# Side-chain recognition between a minibinder and a B30.2/SPRY domain

The target is a B30.2/SPRY domain-containing protein from Neognathae.

Target sequence: MLNKFNSLFFFFFLPPSSPANVMLDPETAHPRLILSEDQKSVRWTDAEQDLPPTTPQRFDASSCVLGYQGFTLGSHYWEVEVARGRTWALGVARRSVPRKGWIRFQPEKGIWAMGRCRSGYRAFTSPVTTLPAPGETGRVRVALDYGGGQVAFYLDEREPPVFTFQKASFGGESVFPFFWVGRGSHLRLCP

Starting binder sequence: MEEYLRLSQEEFVEFMLRKVDEFIERKRREGDEENIEEDFEKEVDKYGISDDFLDYLLREMRRRR

Structure prediction before any mutation:
Amino acid sequence: MLNKFNSLFFFFFLPPSSPANVMLDPETAHPRLILSEDQKSVRWTDAEQDLPPTTPQRFDASSCVLGYQGFTLGSHYWEVEVARGRTWALGVARRSVPRKGWIRFQPEKGIWAMGRCRSGYRAFTSPVTTLPAPGETGRVRVALDYGGGQVAFYLDEREPPVFTFQKASFGGESVFPFFWVGRGSHLRLCP
Amino acid sequence: MEEYLRLSQEEFVEFMLRKVDEFIERKRREGDEENIEEDFEKEVDKYGISDDFLDYLLREMRRRR
């Protein structure tokens, strides 16, 4: 009779990850980043653009941008198409992540990310984890489980994830979709 | 725990600039400066810095050489 409505039943019916409608926040975007009008894509520009206003929220050295919506609970995913480029990173960042100066892509500094650097694919652990080269990568899914403390990355819809941060502690803060967009790179959020 | 993880952002920049200076000195002493920038890139890969920060460090290396 114990567990008639049974915690196992509720446990197995926990909702799966929900797609997030991620939109990029132009108030956070580094000046070298150009966002599309629908705030769904971001690219690096070598051209000096009209100066966006300096704000406390704007990244000023590292070419980063955040999504508008922060998460404090639940399980969410979004997908990013790598439209162009060989240098990029994506994941989540705490609200308190520094905006000024060179950003450290490490959980101890409020960032859980993976990406592609000139040296190859990396998960930004401390120290960095080298990931196997997957060949051509066109699409990355980021899956956040706030309560479970996980951030997982899937390449081109493949299982299992290429990397999962386990035991992430977000410190009770909102975490936001995070993007770093290197020279020549163009990322696009998928519908 | 790795000591550099406890550094503030400003302290970490100074830590990395010290790495630049030390690396230049070492390469001069060894007489092996031919590929110094590529060698430095490999040496600091473990710190998980962005390519734009690496480019900043390489510009500083050029200035200090």
């Amino acid at each position: 009779m114990l567990n008639k409505f049974n915690s196992l039943f509720f446990f197995f019916f926990l909702p799966p990850s929900s797609p997030a409608n991620v939109m990029l926040d132009p108030e956070t975007a580094h000046p070298r980043l150009i966002l599309s009008e629908d705030q769904k894509s971001v690219r690096w520009t070598d051209a000096e653009q009209d100066l966006p206003p300096t704000t406390p929220q704007r990244f000023d050295a590292s070419s980063c941008v955040l999504g508008y919506q922060g998460f404090t609970l639940g399980s969410h995913y979004w997908e990013v198409e790598v439209a162009r480029g060989r240098t990029w990173a994506l994941g989540v960042a705490r609200r308190s992540v520094p905006r000024k100066g060179w950003i450290r892509f490490q959980p101890e500094k409020g960032i859980w990310a993976m990406g592609r650097c000139r040296s190859g694919y990396r998960a930004f652990t401390s120290p960095v984890t080298t990931l196997p080269a997957p060949g051509e990568t066109g699409r990355v899914r980021v899956a956040l489980d706030y309560g479970g403390g996980q951030v997982a990355f899937y390449l081109d819809e493949r299982e299992p994830p290429v990397f999962t941060f386990q035991k992430a502690s977000f410190g009770g803060e909102s975490v936001f979709p995070f993007f770093w967009v290197g020279r020549g790179s163009h990322l696009r959020l998928c519908p | 725990m790795e000591e550099y993880l406890r550094l503030s952002q400003e302290e970490f920049v100074e830590f990395m600039l010290r790495k630049v200076d030390e690396f230049i000195e070492r390469k001069r002493r060894e007489g092996d400066e031919e590929n110094i920038e590529e060698d430095f890139e490999k040496e600091v890969d473990k710190y998980g810095i962005s390519d734009d920060f690496l480019d900043y460090l390489l510009r500083e290396m050029r200035r200090r050489r």

All structures and effects on binding described here are computed predictions, not measurements.

## The beginning of helix 3

With the starting binder as the reference, the replacement F53V reduces predicted binding. Phe53, in the binder's third helix, rests against target Trp102, whereas the valine mutant cannot be placed reliably on the target. A short, branched side chain may be unable to cover the indole ring as phenylalanine does.

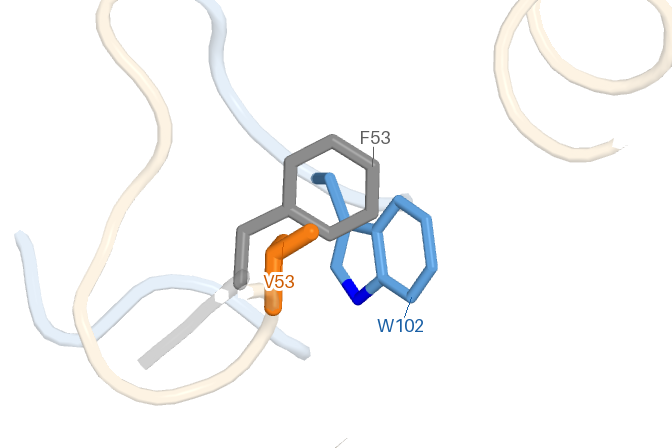
F53V beside target Trp102, with the old side chain in gray, the new one in orange and the target in blue. In every panel, a dashed line is a polar contact in that particular model; some don't hold up in repeat predictions, and the text doesn't count them.

Nearby, D51A gives weaker predicted binding. Binder Asp51 lies against target Cys117, Arg118 and Trp180, and holds Arg118 through both a salt bridge and a hydrogen bond to its backbone. The mutant yields no dependable model of the complex, plausibly because a methyl group can supply neither polar interaction. Asp51 stays.

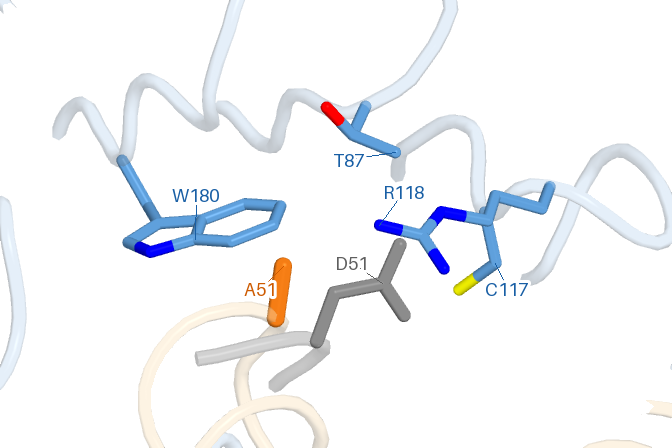
D51A with target Thr87, Cys117, Arg118 and Trp180.

## Helix 1 and the surroundings of target Trp102

Q9N, in helix 1, is predicted to boost binding greatly. Binder Gln9 touches target Pro98 and hydrogen-bonds to the backbone of Lys100 and Trp102; asparagine, one methylene shorter, bonds to target Arg104 instead. Binder Val13 also comes to rest on target Trp102, and binder Asp51 on target Thr87. The shorter amide may therefore let the whole binder seat more favorably. This mutant becomes the reference.

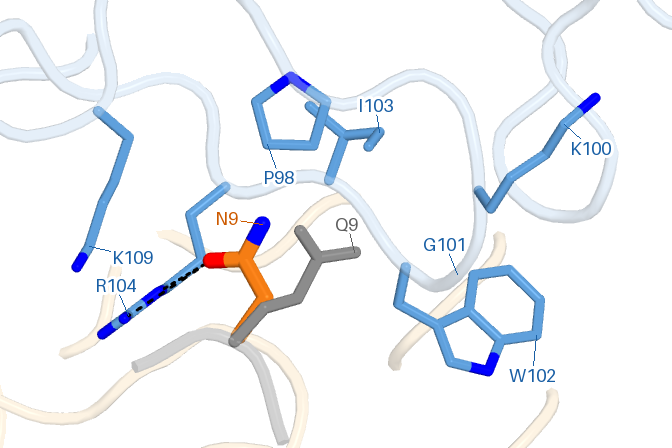
Q9N among target Pro98, Lys100, Trp102, Arg104 and their neighbors.

With N9W at the same position, predicted binding is much weaker. The small amide that bonds to target Arg104 gives way to a bulky indole, and no trustworthy arrangement of the complex emerges. Crowding against the target loop is a reasonable inference, and Asn9 is kept.

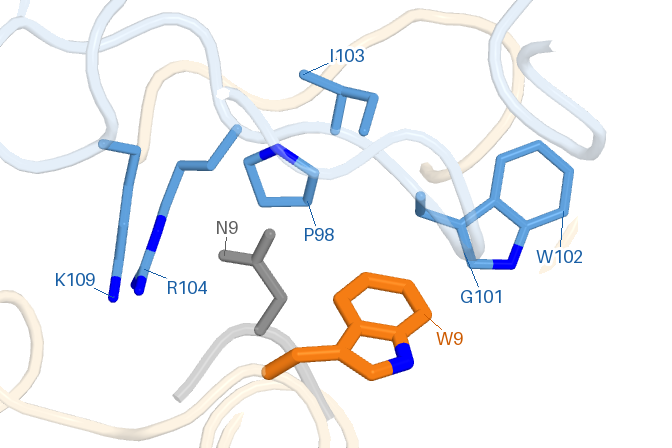
N9W near target Pro98, Gly101, Trp102, Ile103, Arg104 and Lys109.

Combining S8Q, V13L and F53L sharply reduces predicted binding. Both new leucines still meet target Trp102, and binder residue 8 remains marginal to the interface, but the binder shifts on the target. Its Tyr4 and Leu7 lose their backbone hydrogen bonds to target Arg104, and its Leu5 leaves target Ser126. New contacts from helix 3 to target Arg118 and Arg183 apparently fail to compensate. No single replacement can be blamed, and none is kept.

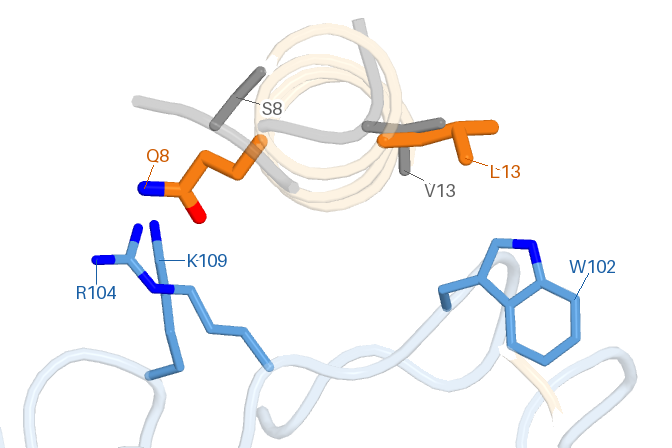
S8Q and V13L with target Trp102, Arg104 and Lys109.

F53L alone is predicted to diminish binding. Leucine maintains contact with target Trp102, and binder Asp52 even gains a hydrogen bond to target Ser63, so the contacts do not explain the loss. A flat aromatic ring may simply fit the indole better, and Phe53 stays. The larger loss in the triple mutant suggests that S8Q, V13L or both add a cost there.

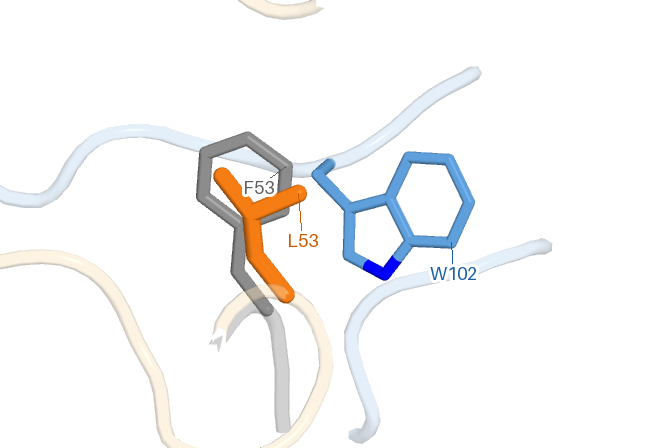
F53L beside target Trp102.

For the mutant carrying N9Y, E14R and Y56F, predicted binding is reduced. Binder Tyr9 lies along target Gly101 and Trp102 and bonds to the latter's backbone, in place of the asparagine's bond to Arg104. Binder Val13 loses target Trp102, while binder Asp51 loses target Cys117 and its bond to the Arg118 backbone. Residue 14 of the binder has no lasting contact in either form, and residue 56 meets Trp102 in both. Tyr9 is thus the likeliest cause, though it is not isolated, and the reference stands.

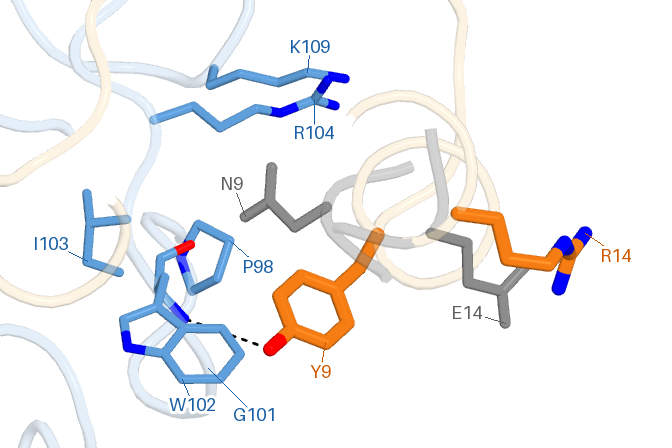
N9Y and E14R, with target residues including Gly101, Trp102 and Arg104.

## Helix 2 and the binder's loops

E38D leaves predicted binding essentially unchanged. This helix 2 position makes no persistent contact with the target as either glutamate or aspartate, and the charge is conserved. The reference retains Glu38.

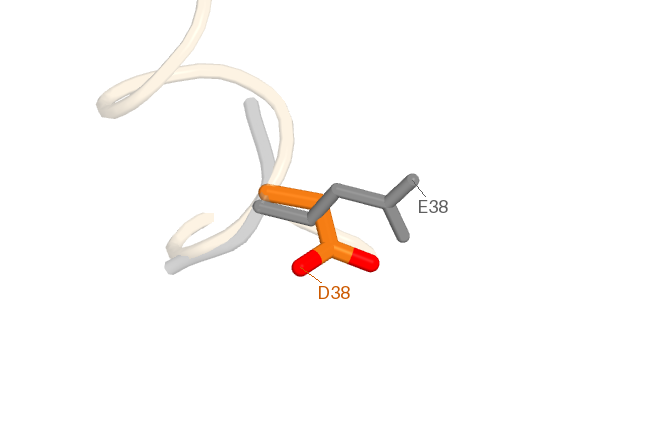
E38D, with no target residue near enough to be shown.

Together, R6N, S50M and Y56F improve predicted binding. In the loop before helix 3, binder Ser50 touches target Phe105 and Trp180; methionine keeps both and extends to Cys117 and Phe124. A long, flexible, nonpolar side chain suits such a hydrophobic patch, which makes S50M a plausible contributor, although its effect is not separated from the others. Binder residue 6 stays without a stable contact, and Phe56 meets target Trp102 as tyrosine does.

Elsewhere, binder Leu5 gains target Pro127, while the hydrogen bonds from binder Asn9 to target Arg104 and between the backbones of binder Lys46 and target Val128 disappear. All three replacements join Q9N in the new reference.

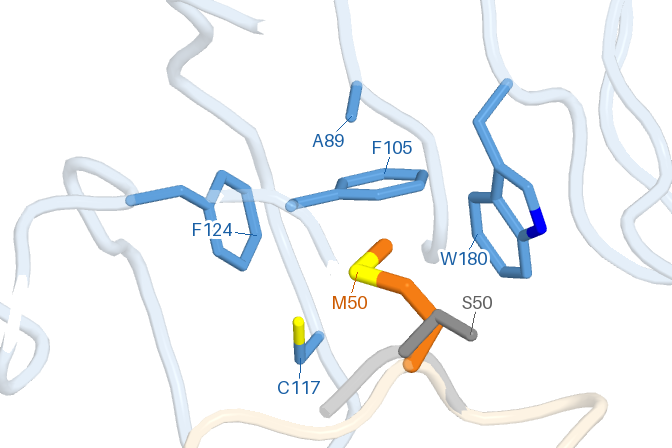
S50M among target Ala89, Phe105, Cys117, Phe124 and Trp180.

Predicted binding is about the same after L5V, in the binder's N-terminal loop. Leucine rests on target Ser126 and Pro127, whereas valine touches target Glu108 and bonds through its backbone to Gln106. The backbone bond between binder Lys46 and target Val128 returns, and a salt bridge from binder Glu41 to target Arg118 is lost. These exchanges seem to balance, and Leu5 is retained.

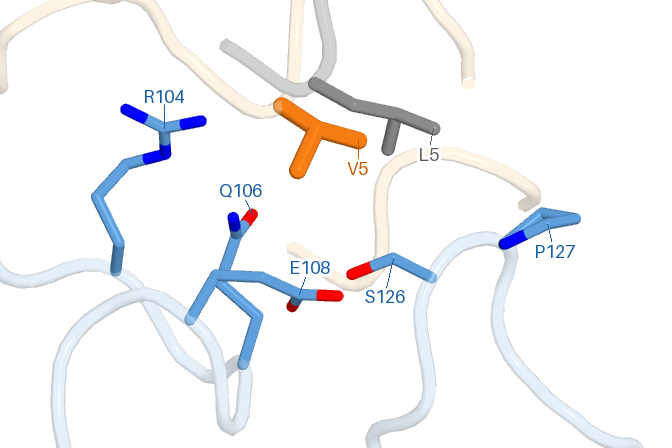
L5V with target Arg104, Gln106, Glu108, Ser126 and Pro127.

## The acidic residues of helices 2 and 3

The triple replacement E41Q, D51L and F56L makes predicted binding far weaker. In the reference, binder Glu41 and Asp51 both form salt bridges with target Arg118, and binder Phe56 lies against target Trp102. The mutant removes both charges and the ring, and its position on the target becomes uncertain. The result agrees with D51A, but the loss cannot be apportioned among the three, and all are discarded.

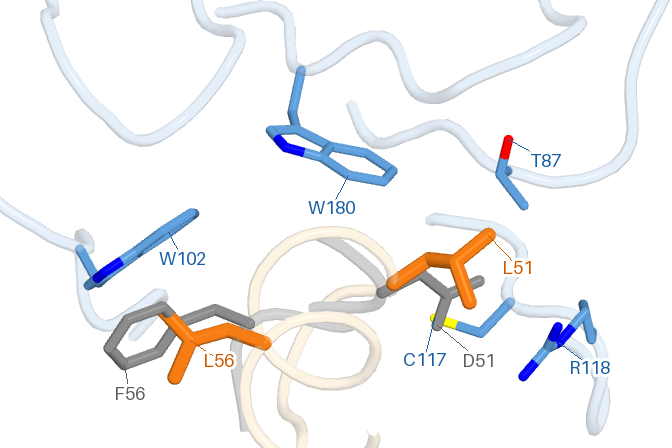
D51L and F56L with target Thr87, Trp102, Cys117, Arg118 and Trp180.

G48L, in the loop after helix 2, has no clear effect on predicted binding. Glycine only grazes the target, while leucine settles against target Arg122 and Val128. Binder Asn9 gains contact with target Lys109, and binder Asp55 pairs with target Arg183. However, binder Asp45 gives up its hydrogen bond to target Ser119 and its salt bridge with Arg122, which may cancel these gains. Gly48 remains.

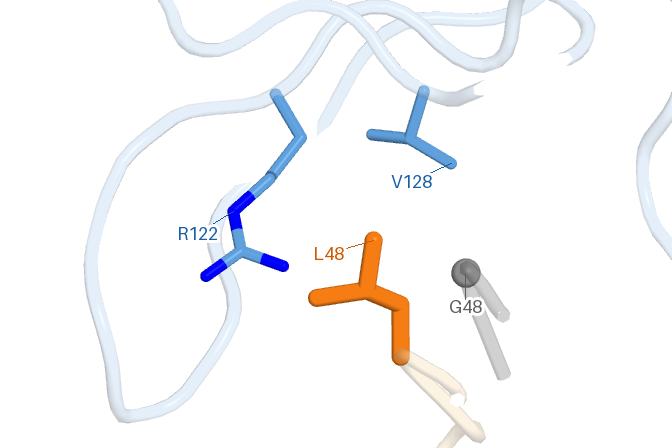
G48L beside target Arg122 and Val128.

D52L is predicted to diminish binding severely. Binder Asp52 sits against target Trp102 and Trp180, hydrogen-bonding to Trp180 and to the backbone of Ser63. Leucine touches target Trp44 and Trp102 but can form neither bond. New polar contacts from binder Asp51 to target Thr87 and from binder Asp55 to target Arg183 do not rescue it. Despite its aromatic surroundings, this site appears to need a hydrogen-bond acceptor, and Asp52 is kept.

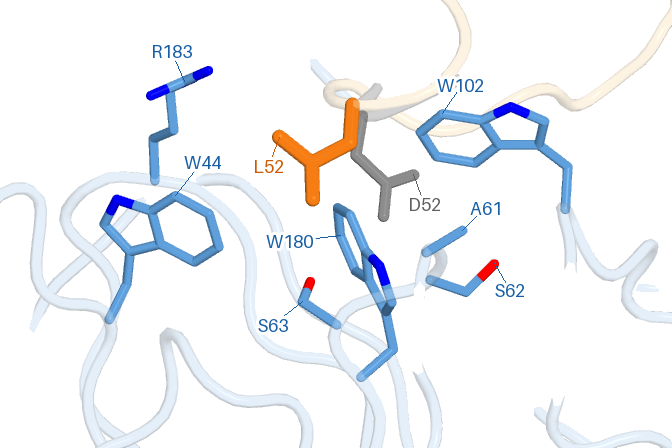
D52L among target residues including Trp44, Ser63, Trp102 and Trp180.

With D51E, predicted binding holds roughly steady. Glutamate lacks the aspartate's bond to the backbone of target Arg118, but preserves the salt bridge and the contact with target Trp180, and adds a hydrogen bond to target Thr87. Set beside D51A, this suggests that the carboxylate matters more than its exact reach. The reference keeps Asp51.

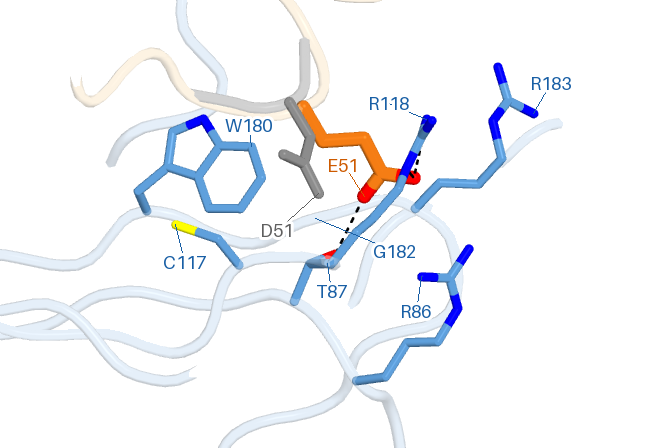
D51E with target Thr87, Arg118, Trp180 and neighboring residues.

## Helix 3 and the loop leading into it

F53N greatly reduces predicted binding. Asparagine still touches target Trp102 and even hydrogen-bonds to it, while binder Asn9, Phe12 and Leu57 also gain contacts with that residue. Yet binder Asp51 loses target Trp180, binder Asp52 its bond to the target Ser63 backbone, and binder Leu5 its contact with target Pro127. The phenyl ring, which is retained, may help hold these other groups in register.

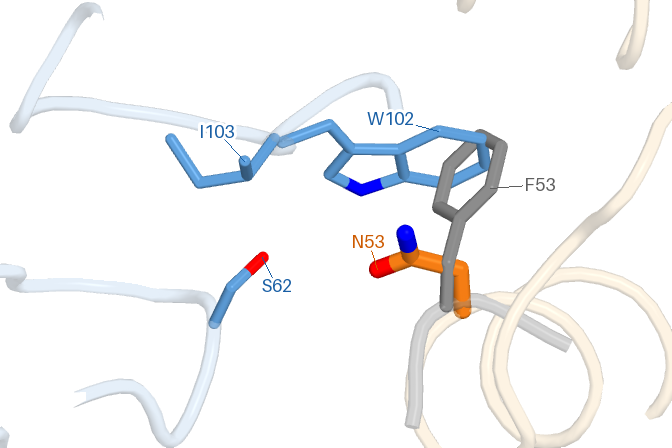
F53N near target Ser62, Trp102 and Ile103.

Predicted binding is stronger with I49V. Binder Ile49 has no sustained contact with the target, and valine only brushes target Arg122, so direct contacts do not account for the gain. The smaller side chain might ease the conformation of the loop that carries Met50. This mutant becomes the reference.

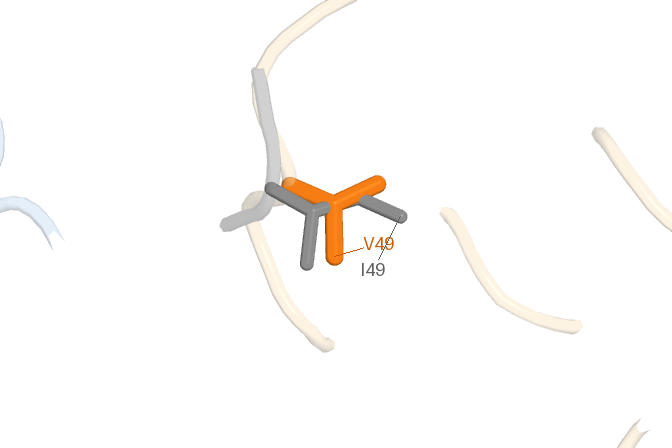
I49V, with no target residue close enough to appear.

F53W leads to much weaker predicted binding. The larger ring still meets target Trp102, but binder Val13 loses that contact, and binder Asn9 moves its hydrogen bond from the backbone of target Arg104 to that of Trp102. Binder Asp51 trades contact with target Cys117 for a bond to Thr87, and binder Leu54 reaches target Arg118. Aromatic character alone seems insufficient, perhaps because the extra bulk displaces neighbors. Phe53 stays.

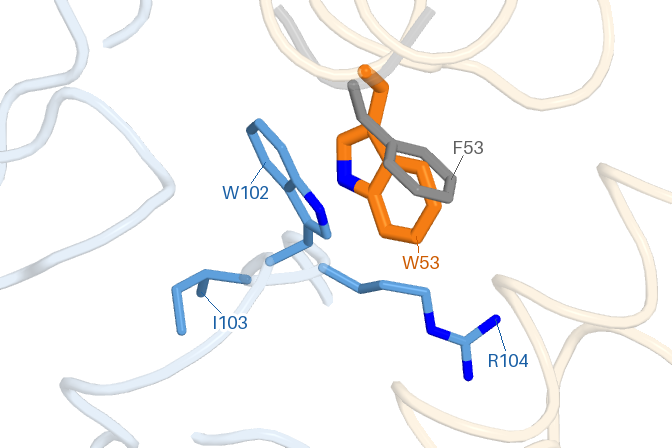
F53W with target Trp102, Ile103 and Arg104.

## The interface as a whole

The best design carries R6N, Q9N, I49V, S50M and Y56F. Its predicted binding is far stronger than that of the starting binder, and its interface is modelled with confidence.

Final binder sequence: MEEYLNLSNEEFVEFMLRKVDEFIERKRREGDEENIEEDFEKEVDKYGVMDDFLDFLLREMRRRR

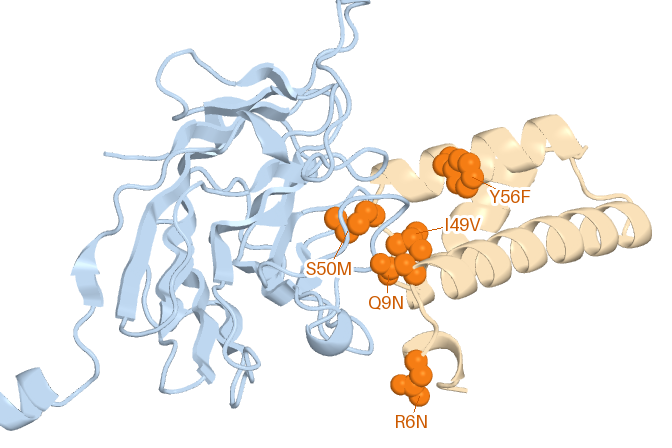
The final complex, with the target in pale blue, the binder in pale orange and the side chains that differ from the start as orange spheres.

The predictions favor a binder that surrounds target Trp102 with nonpolar side chains of the proper size, here Val13, Phe53 and Phe56. Position 53 is particularly selective, since phenylalanine outperforms valine, leucine, asparagine and tryptophan. At binder position 9, beside the same target loop, they favor the short amide of asparagine over glutamine or a large aromatic ring.

Around target Trp180, the preference is for a carboxylate at binder position 51, either aspartate or glutamate, to pair with target Arg118, and for aspartate at 52 to bond to target Ser63 and Trp180. Valine is favored over isoleucine at binder position 49. Methionine at 50 covers the patch formed by target Phe105, Cys117, Phe124 and Trp180, although its support comes only from a combined mutant.

The binder's N-terminal loop adds backbone hydrogen bonds, and its Asp45 and Asp55 pair with target Arg122 and Arg118, respectively. Binder positions 5, 38 and 48 tolerate the replacements tried without clear benefit. The predictions argue against removing the acids at 51 and 52, adding bulk at 9, or exchanging the phenyl ring at 53, even when the exchange creates new contacts.